Shaping a minibinder against a Rubrobacter bithoraxoid-like protein

The starting design is a 75-residue minibinder that lays a helix along a helix of its target and pairs its third strand with a target strand. The target is a putative distant relative of the homeotic protein bithoraxoid, from Rubrobacter, and may be one domain of that protein.

Target sequence: MSERNEGSQDAARSVGDVISALKSLSGDIESCAVVGPDGEVVYSDQADGVERQRSRAMLSALVGLAARAARSAGKEHVEQVRVKTGEGNLLLVRLPDGGTLAATTGPEARVGLALYDMRNVRPELSRALGAGNGTGGDAV

Starting binder: MIIVYDPKDNKIRIEFAFKDFDDLKRFASSSSGPPAELFRDLYRILKALYNFEGKPTNYDFYLEIDLPPDDDDDD

Co-folded model of the target and the binder:
């Protein structure tokens, strides 16, 4: 019995639906999160638990680091970030509202293609974020 | 830690190869202003990566930040 599914379905897709489509299009992407302009994670496709909370802490620190580094270079914002480790990649792409789309990949991922797909989804994601602000369907 | 701003590509590249957290922690607790904040953020990132992956590893941490292009007045 779904009351969360109200209003015009054609007008906007949920953040979760947009992210699912992105992951289907870009096979190297393993997980996604959205960080709001205030640095707070507002969406994550990871299950609740210790791993999700660690990811939230890392994302918050990374967004802050990138912003500070950009200011040191005389810039007001960051376009994208790549973190490469031995275990994979963490990719961040700027959203128009000042938030951030984050995704993880494995170590063998084609990072350029993943970043391209993430950049291309930004208009649809921004619409979903604006339309779905504070929805009760934020079950993840 | 090496921080390089490359104006040709409009990128900041950070290479960080600490063998343990103690050196980074000492840098983060030294003093003042933006350098201390930068080291503190690096410490948080590495701590989260360490806890996320379960075991400490001695590997290079490579961070690449793409900046917006300059607003050059081309006329």
């Amino acid at each position: 019995m779904s009351e969360r599914n109200e209003g015009s379905q054609d007008a906007a897709r949920s953040v979760g639906d947009v992210i699912s489509a992105l992951k289907s299009l870009s096979g190297d992407i393993e997980s996604c999160a959205v960080v709001g302009p205030d640095g707070e994670v507002v969406y994550s496709d990871q299950a609740d638990g210790v791993e999700r909370q660690r990811s939230r802490a890392m994302l918050s620190a990374l967004v802050g680091l990138a912003a500070r580094a950009a200011r040191s270079a005389g810039k007001e914002h960051v376009e994208q970030v790549r973190v490469k480790t031995g275990e994979g990649n963490l990719l961040l792409v700027r959203l128009p509202d000042g938030g951030t789309l984050a995704a993880t990949t494995g170590p063998e991922a084609r990072v350029g293609l993943a970043l391209y797909d993430m950049r291309n989804v930004r208009p649809e994601l921004s619409r979903a974020l604006g339309a779905g602000n504070g929805t009760g369907g934020d079950a993840v | 830690m090496i921080i390089v701003y490359d104006p040709k590509d409009n990128k900041i590249r950070i290479e960080f190869a600490f063998k343990d957290f103690d050196d980074l922690k000492r840098f983060a607790s030294s003093s003042s202003g933006p350098p201390a904040e930068l080291f503190r953020d690096l410490y948080r990132i590495l701590k989260a990566l360490y806890n996320f992956e379960g075991k400490p590893t001695n590997y290079d941490f490579y961070l690449e930040i793409d900046l917006p292009p300059d607003d050059d007045d081309d006329d």

On the binder's second helix, L38, L42, I45, A48 and L49 cover a nonpolar patch formed by target M58, A61, L62 and L65, while D41 makes a salt bridge with target R68. Binder Y62, E64 and D66 form backbone hydrogen bonds along the target strand from E79 to K84.

All structures and binding outcomes here are computed predictions, untested by experiment. Each variant carries swaps in the binder and is compared with the incumbent, the best design so far.

1. What do F52→Y, D66→E and L67→F do together? F52 only grazes target E51, D66 pairs with target E79 and Q80, and L67 rests against target A70 and K75. The variant is predicted to strengthen binding and becomes the incumbent. Y52 lies against target R54, E66 keeps the pairing, and F67 extends its reach to target A69, A73 and V78. A larger ring plausibly covers this alanine-rich surface better, though no swap is tested alone.

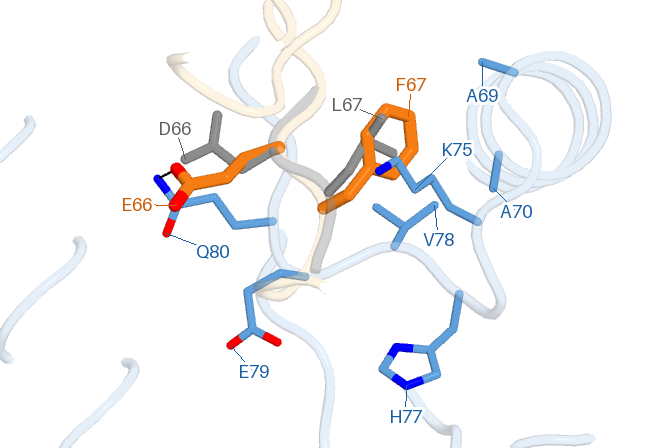
L67→F and D66→E near target A69, A70, K75 and V78 to Q80, with old side chains gray, new ones orange and target residues blue. Dashes in these pictures mark polar contacts in a single prediction; the text follows the consensus of the predictions, so the two can differ.

2. How do Y62→F, L63→A and F67→L fare? Y62 pairs with target K84, L63 touches target V83, and F67 covers the alanine-rich surface. The prediction is strongly deleterious, with no reliable bound arrangement. Shrinking both 63 and 67 probably removes too much nonpolar support from the strand.

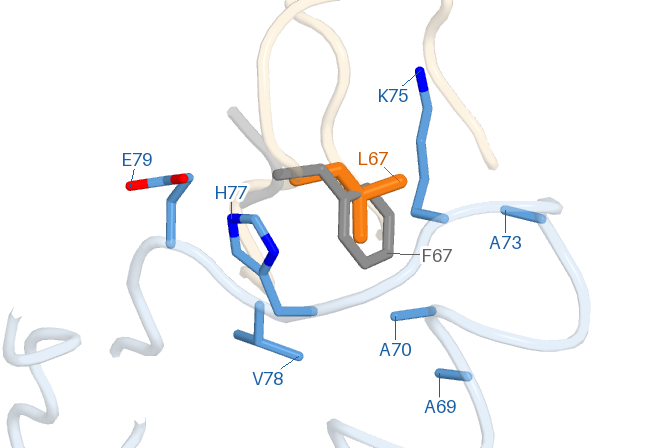
F67→L beside target A69, A70, A73, K75 and V78.

3. What comes of I14→F and E53→F? I14 has no consistent target contact, and E53 sits near the like charge of target E87. The pair is predicted to be neutral, so the incumbent stays. F53 lies against target E87, G88 and N89, while F14 still makes no lasting contact. Replacing a possible repulsion with ring contacts brings no evident net gain.

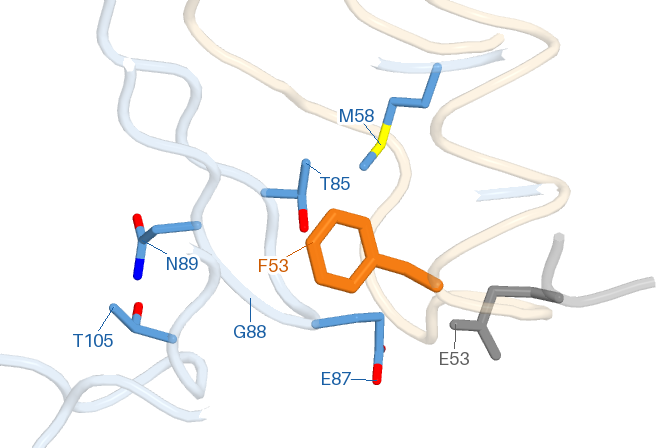
E53→F near target E87, G88 and N89, with the old binder overlaid on the new pose.

4. What happens with E37→K, Y59→E and D71→P? E37 forms salt bridges with target R68 and R71, Y59 touches target T85, and D71 is near the acidic target E76. Binding is predicted to weaken sharply, and the model cannot place the binder with confidence. E59 trades a ring for a negative charge near target E87, and K37 puts a positive charge by arginines; either might contribute.

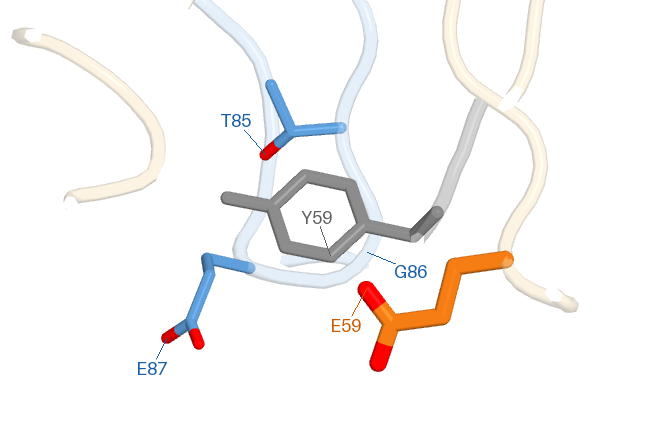
Y59→E beside target T85, G86 and E87.

5. What is the effect of L63→K, F67→L and P68→E? L63 meets target V83, F67 spans target A69 to V78, and P68 touches target H77 and E79. These swaps are predicted to be very damaging, leaving no dependable pose. Lysine would bring charge into a nonpolar contact, and E68 could repel target E79. Leucine at 67 served in the starting design, so it is unlikely to be the whole explanation.

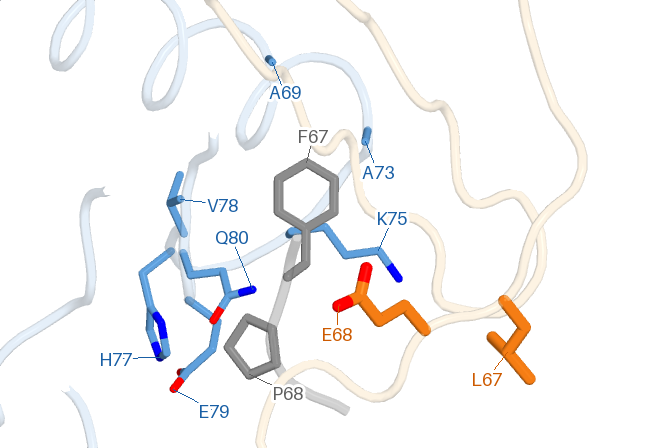
F67→L and P68→E near target A69, A73, H77 and E79, with the variant overlaid on the earlier design's pose.

6. Where do D60→G, Y62→L and F67→Y lead? D60 brushes target K84 and T85, Y62 pairs with target K84, and F67 lies on the target's alanines. They are predicted to weaken binding greatly, and the pose becomes uncertain. The added hydroxyl at 67 may be hard to bury, or glycine may loosen the approach to the strand.

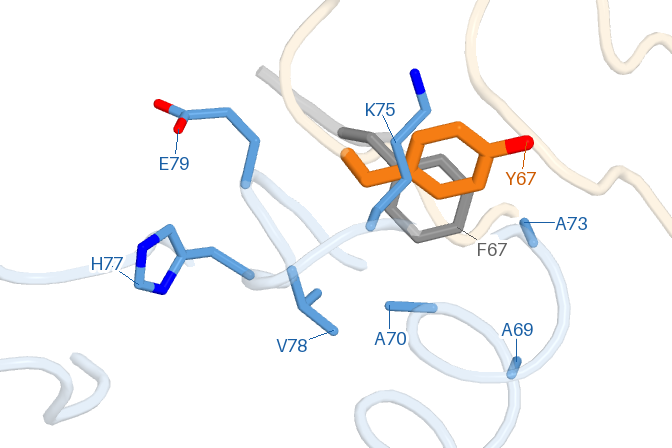
F67→Y beside target A69, A70, A73, K75 and V78.

7. How does E37→A combine with Y62→I? E37 bridges to target R68 and R71, and Y62 both pairs with and leans on target K84. The combination is predicted to be deleterious. I62 preserves both kinds of contact and A37 still touches target R68, but the salt bridges go, as does binder Y59's contact with target T85. Those losses may account for the drop.

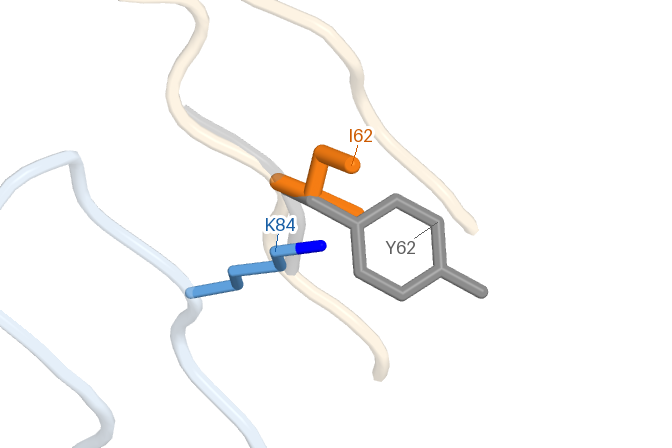
Y62→I beside target K84.

8. What follows from I45→A and L49→T? I45 sits on target A61 and L62, and L49 on target M58. A large loss of binding is predicted, with no trustworthy pose. Trimming neighboring helix turns together, and making one more polar, probably leaves the target's nonpolar patch poorly covered.

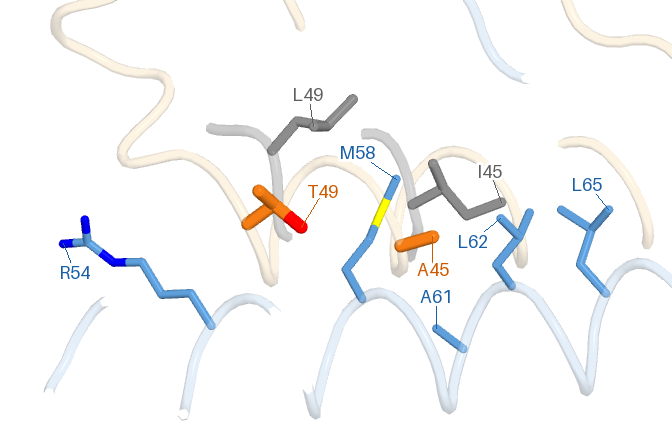
I45→A and L49→T facing target M58, A61, L62 and L65.

9. What do L38→M, L42→E and E53→Q bring? L38 is barely within reach of target L65, L42 presses on it, and E53 is near target E87. The variant is predicted to be severely damaging and has no settled placement. The likeliest cause is E42, whose charge would be costly to bury against leucine.

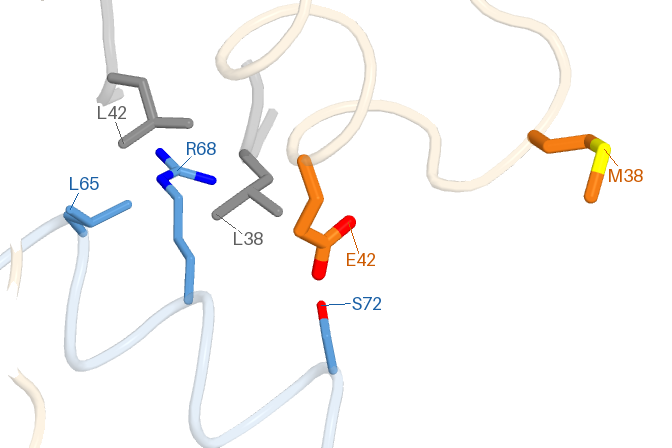
L42→E and L38→M near target L65, R68 and S72, with the variant overlaid on the earlier design's pose.

10. How does the binder respond to I12→V, E37→L and L42→P? I12 touches target A69, E37 bridges to the target's arginines, and L42 meets target L65. Predicted binding weakens drastically, and no convincing complex emerges. Proline lacks the backbone NH that a helix needs, so P42 may distort the contact helix as well as remove a leucine.

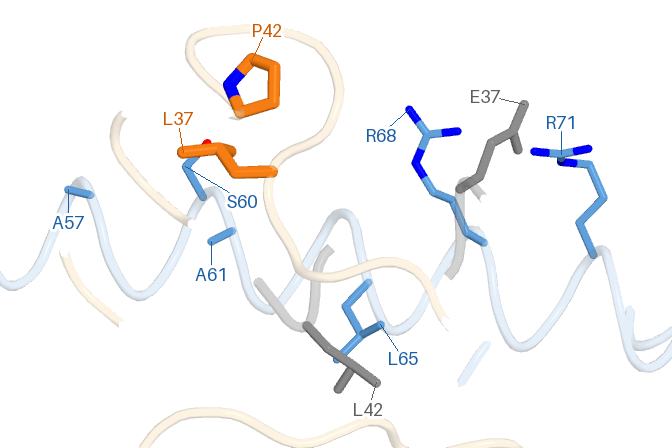
E37→L and L42→P near target A61, L65, R68 and R71, with the variant overlaid on the earlier design's pose.

11. What about E37→R, E53→Y and I65→M? E37 bridges to target R68 and R71, E53 neighbors target E87, and I65 nestles against target A66, V78 and V81. The set is predicted to be tolerated, without displacing the incumbent. M65 also reaches target L65 and A69, and Y53 hydrogen-bonds to the backbone of target N89, while R37 faces the like charge of target R68. Gains and losses may cancel, but a positive charge at 37 evidently need not undo the modelled complex.

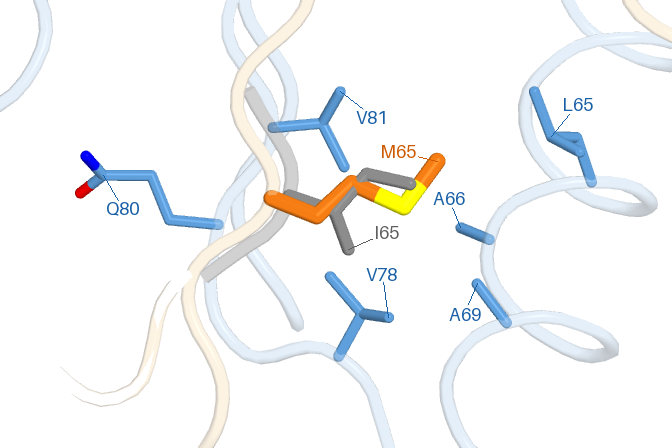
I65→M among target L65, A66, A69, V78 and V81.

12. What results from Y5→Q, L38→E and E66→P? Y5 hydrogen-bonds to target K75, L38 skims target L65, and E66 pairs with target E79 and Q80. The swaps are predicted to be highly deleterious, and the binder's position is left unresolved. Proline cannot donate a backbone hydrogen bond, so broken strand pairing is a plausible cause.

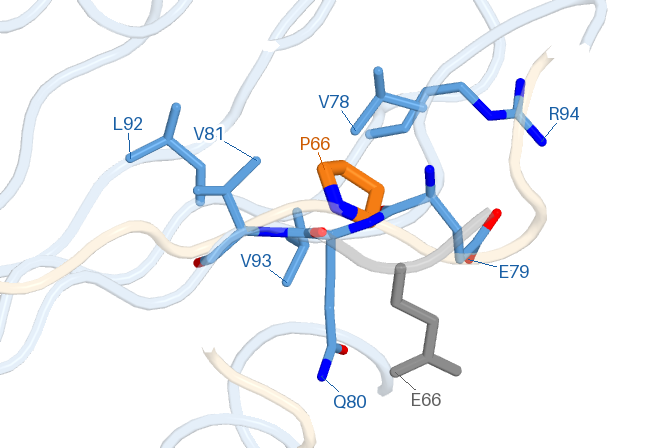
E66→P beside target V78 to V81, with the variant overlaid on the earlier design's pose.

13. How do F61→I, Y62→I and L63→I play out? F61 touches target T85, Y62 pairs with target K84, and L63 touches target V83. This variant is predicted to be advantageous and takes over as incumbent. I61 and I62 keep the contact and the pairing respectively, while I63 adds target L62 and L65. Isoleucine's branching favors strands and may steady this one. Y62→I also appeared in variant 7, so its value may depend on its partners.

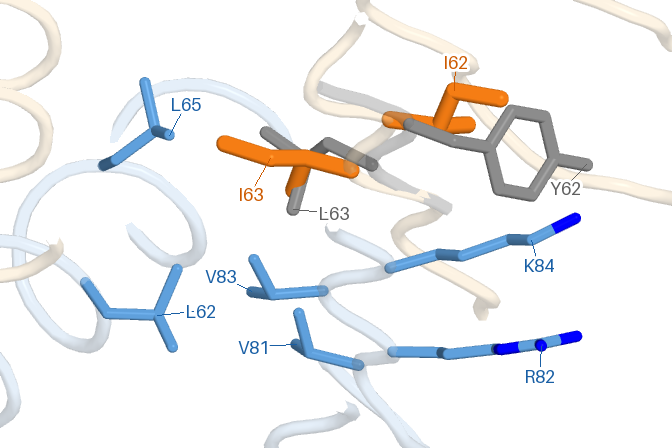
L63→I and Y62→I near target L62, L65, V83 and K84.

14. What do E37→A and N51→A change? E37 forms a salt bridge with target R68, and N51 has no persistent target contact. The predicted effect is neutral, and the incumbent stands. A37 still touches target R68, and A51 stays clear of the target. The salt bridge seems dispensable here, which cautions against blaming it alone for variant 7.

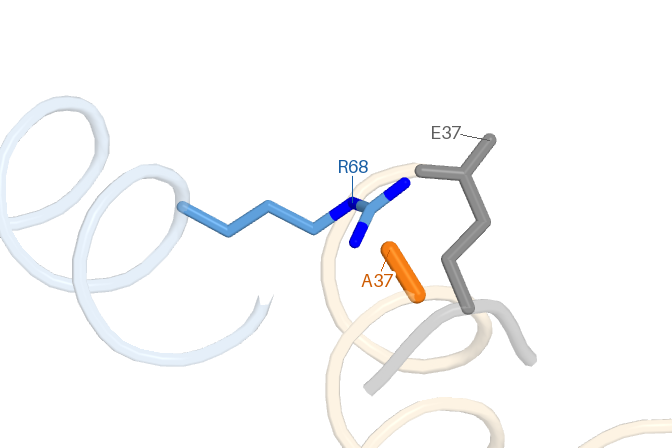
E37→A beside target R68.

15. What is the result of Y59→I, I63→V and E64→D? Y59 lies along target T85 to E87, I63 contacts target L62, L65 and V83, and E64 pairs with target R82. They are predicted to weaken binding. D64 holds the pairing, but I59 loses steady contact and V63 retains only target V83. Reduced side-chain coverage is the likely cost.

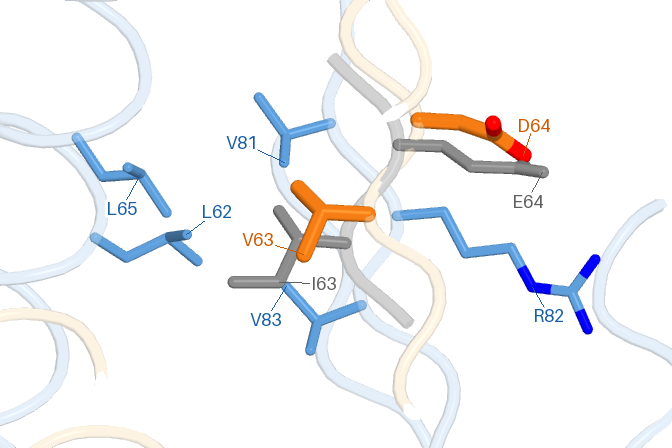
I63→V and E64→D near target L62, L65, R82 and V83.

16. How do I45→A and Y50→K fare? I45 rests on target A61 and L62, while Y50 makes no regular target contact. Both together are predicted to be tolerated, leaving the incumbent in place. A45 touches target A61, L62 and L65, K50 stays off the interface, and binder L38 and D41 gain contact with target R68. Since alanine fits here, suspicion in variant 8 shifts toward L49→T or the double trimming.

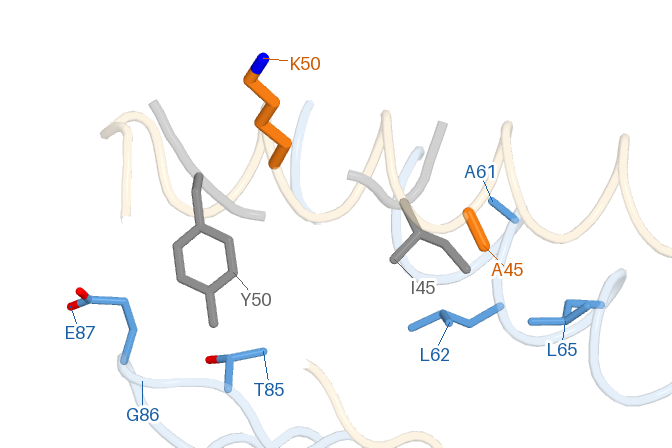
I45→A and Y50→K with target A61, L62, L65 and T85 to E87.

17. What happens when I45→A comes with K55→V? I45 meets target A61 and L62, and K55 has no stable target contact. The pair is predicted to strengthen binding greatly and becomes the incumbent. V55 rests on target T85, A45 touches target A61 and L65, and binder L38 gains target R68 and A69. Because I45→A brought no gain alongside Y50→K, the new nonpolar contact at 55 probably matters, perhaps helped by the smaller side chain at 45.

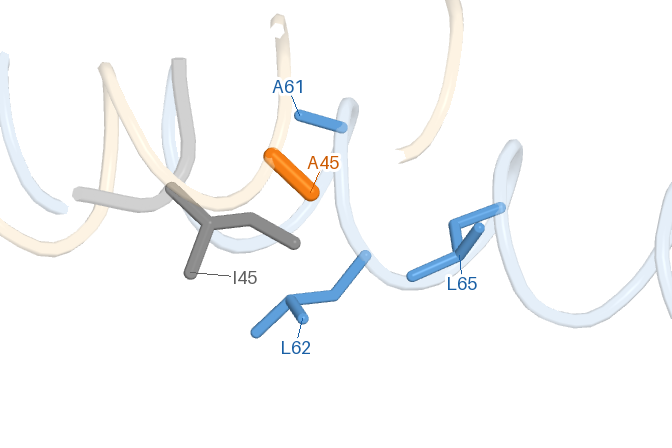
I45→A facing target A61, L62 and L65.

18. What comes of E37→A, R40→E and Y50→K? E37 bridges to target R68, while R40 and Y50 have no steady hold on the target. The variant is predicted to be strongly damaging. A37 loses the salt bridge, E40 and K50 remain out of contact, and binder L49 loses target M58 and L62. The other swaps appeared in neutral variants, which points tentatively to R40→E or the combination; the contacts do not explain the size of the drop.

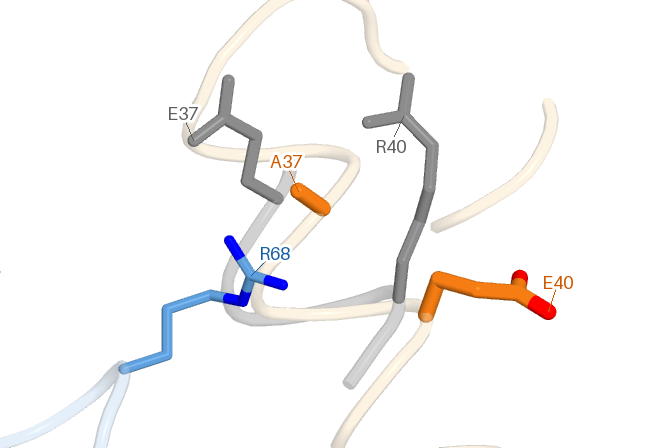
E37→A and R40→E with target R68.

The best design is variant 17, which carries I45→A, F52→Y, K55→V, F61→I, Y62→I, L63→I, D66→E and L67→F. Its interface is modelled with confidence, and it is predicted to bind far better than the starting design.

Final binder: MIIVYDPKDNKIRIEFAFKDFDDLKRFASSSSGPPAELFRDLYRALKALYNYEGVPTNYDIIIEIEFPPDDDDDD

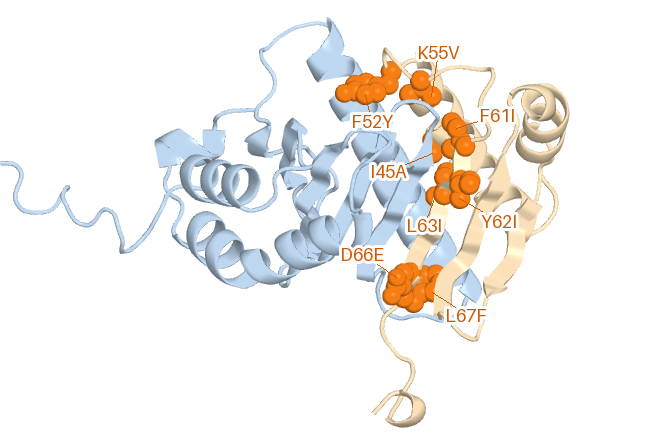
The whole final complex, with the target pale blue, the binder pale orange and side chains that differ from the start as orange spheres.

For this target, the predictions favor a paired strand with nonpolar side chains beside it. Binder positions 62, 64 and 66 supply backbone hydrogen bonds to target E79, Q80, R82 and K84. Isoleucines at binder 61 and 63 suit target T85 and V83, isoleucine or methionine at 65 suits target A66, V78 and V81, and phenylalanine at 67 suits target A69, A70 and A73.

On the binder's helix, they favor leucines at 42 and 49 against target L65, M58 and L62, with room for alanine at 45. In the following loop, the best design sets Y52 against target R54 and M58, V55 against target T85, and Y59 against target G86. Binder D41 and E37 complement target R68, although E37 can sometimes be replaced.

The predictions argue against proline in the contact helix or paired strand, charge at binder 42 or 63, and smaller side chains at 49, 59 or 63. Each of those lessons comes from combined swaps, so its exact weight remains uncertain.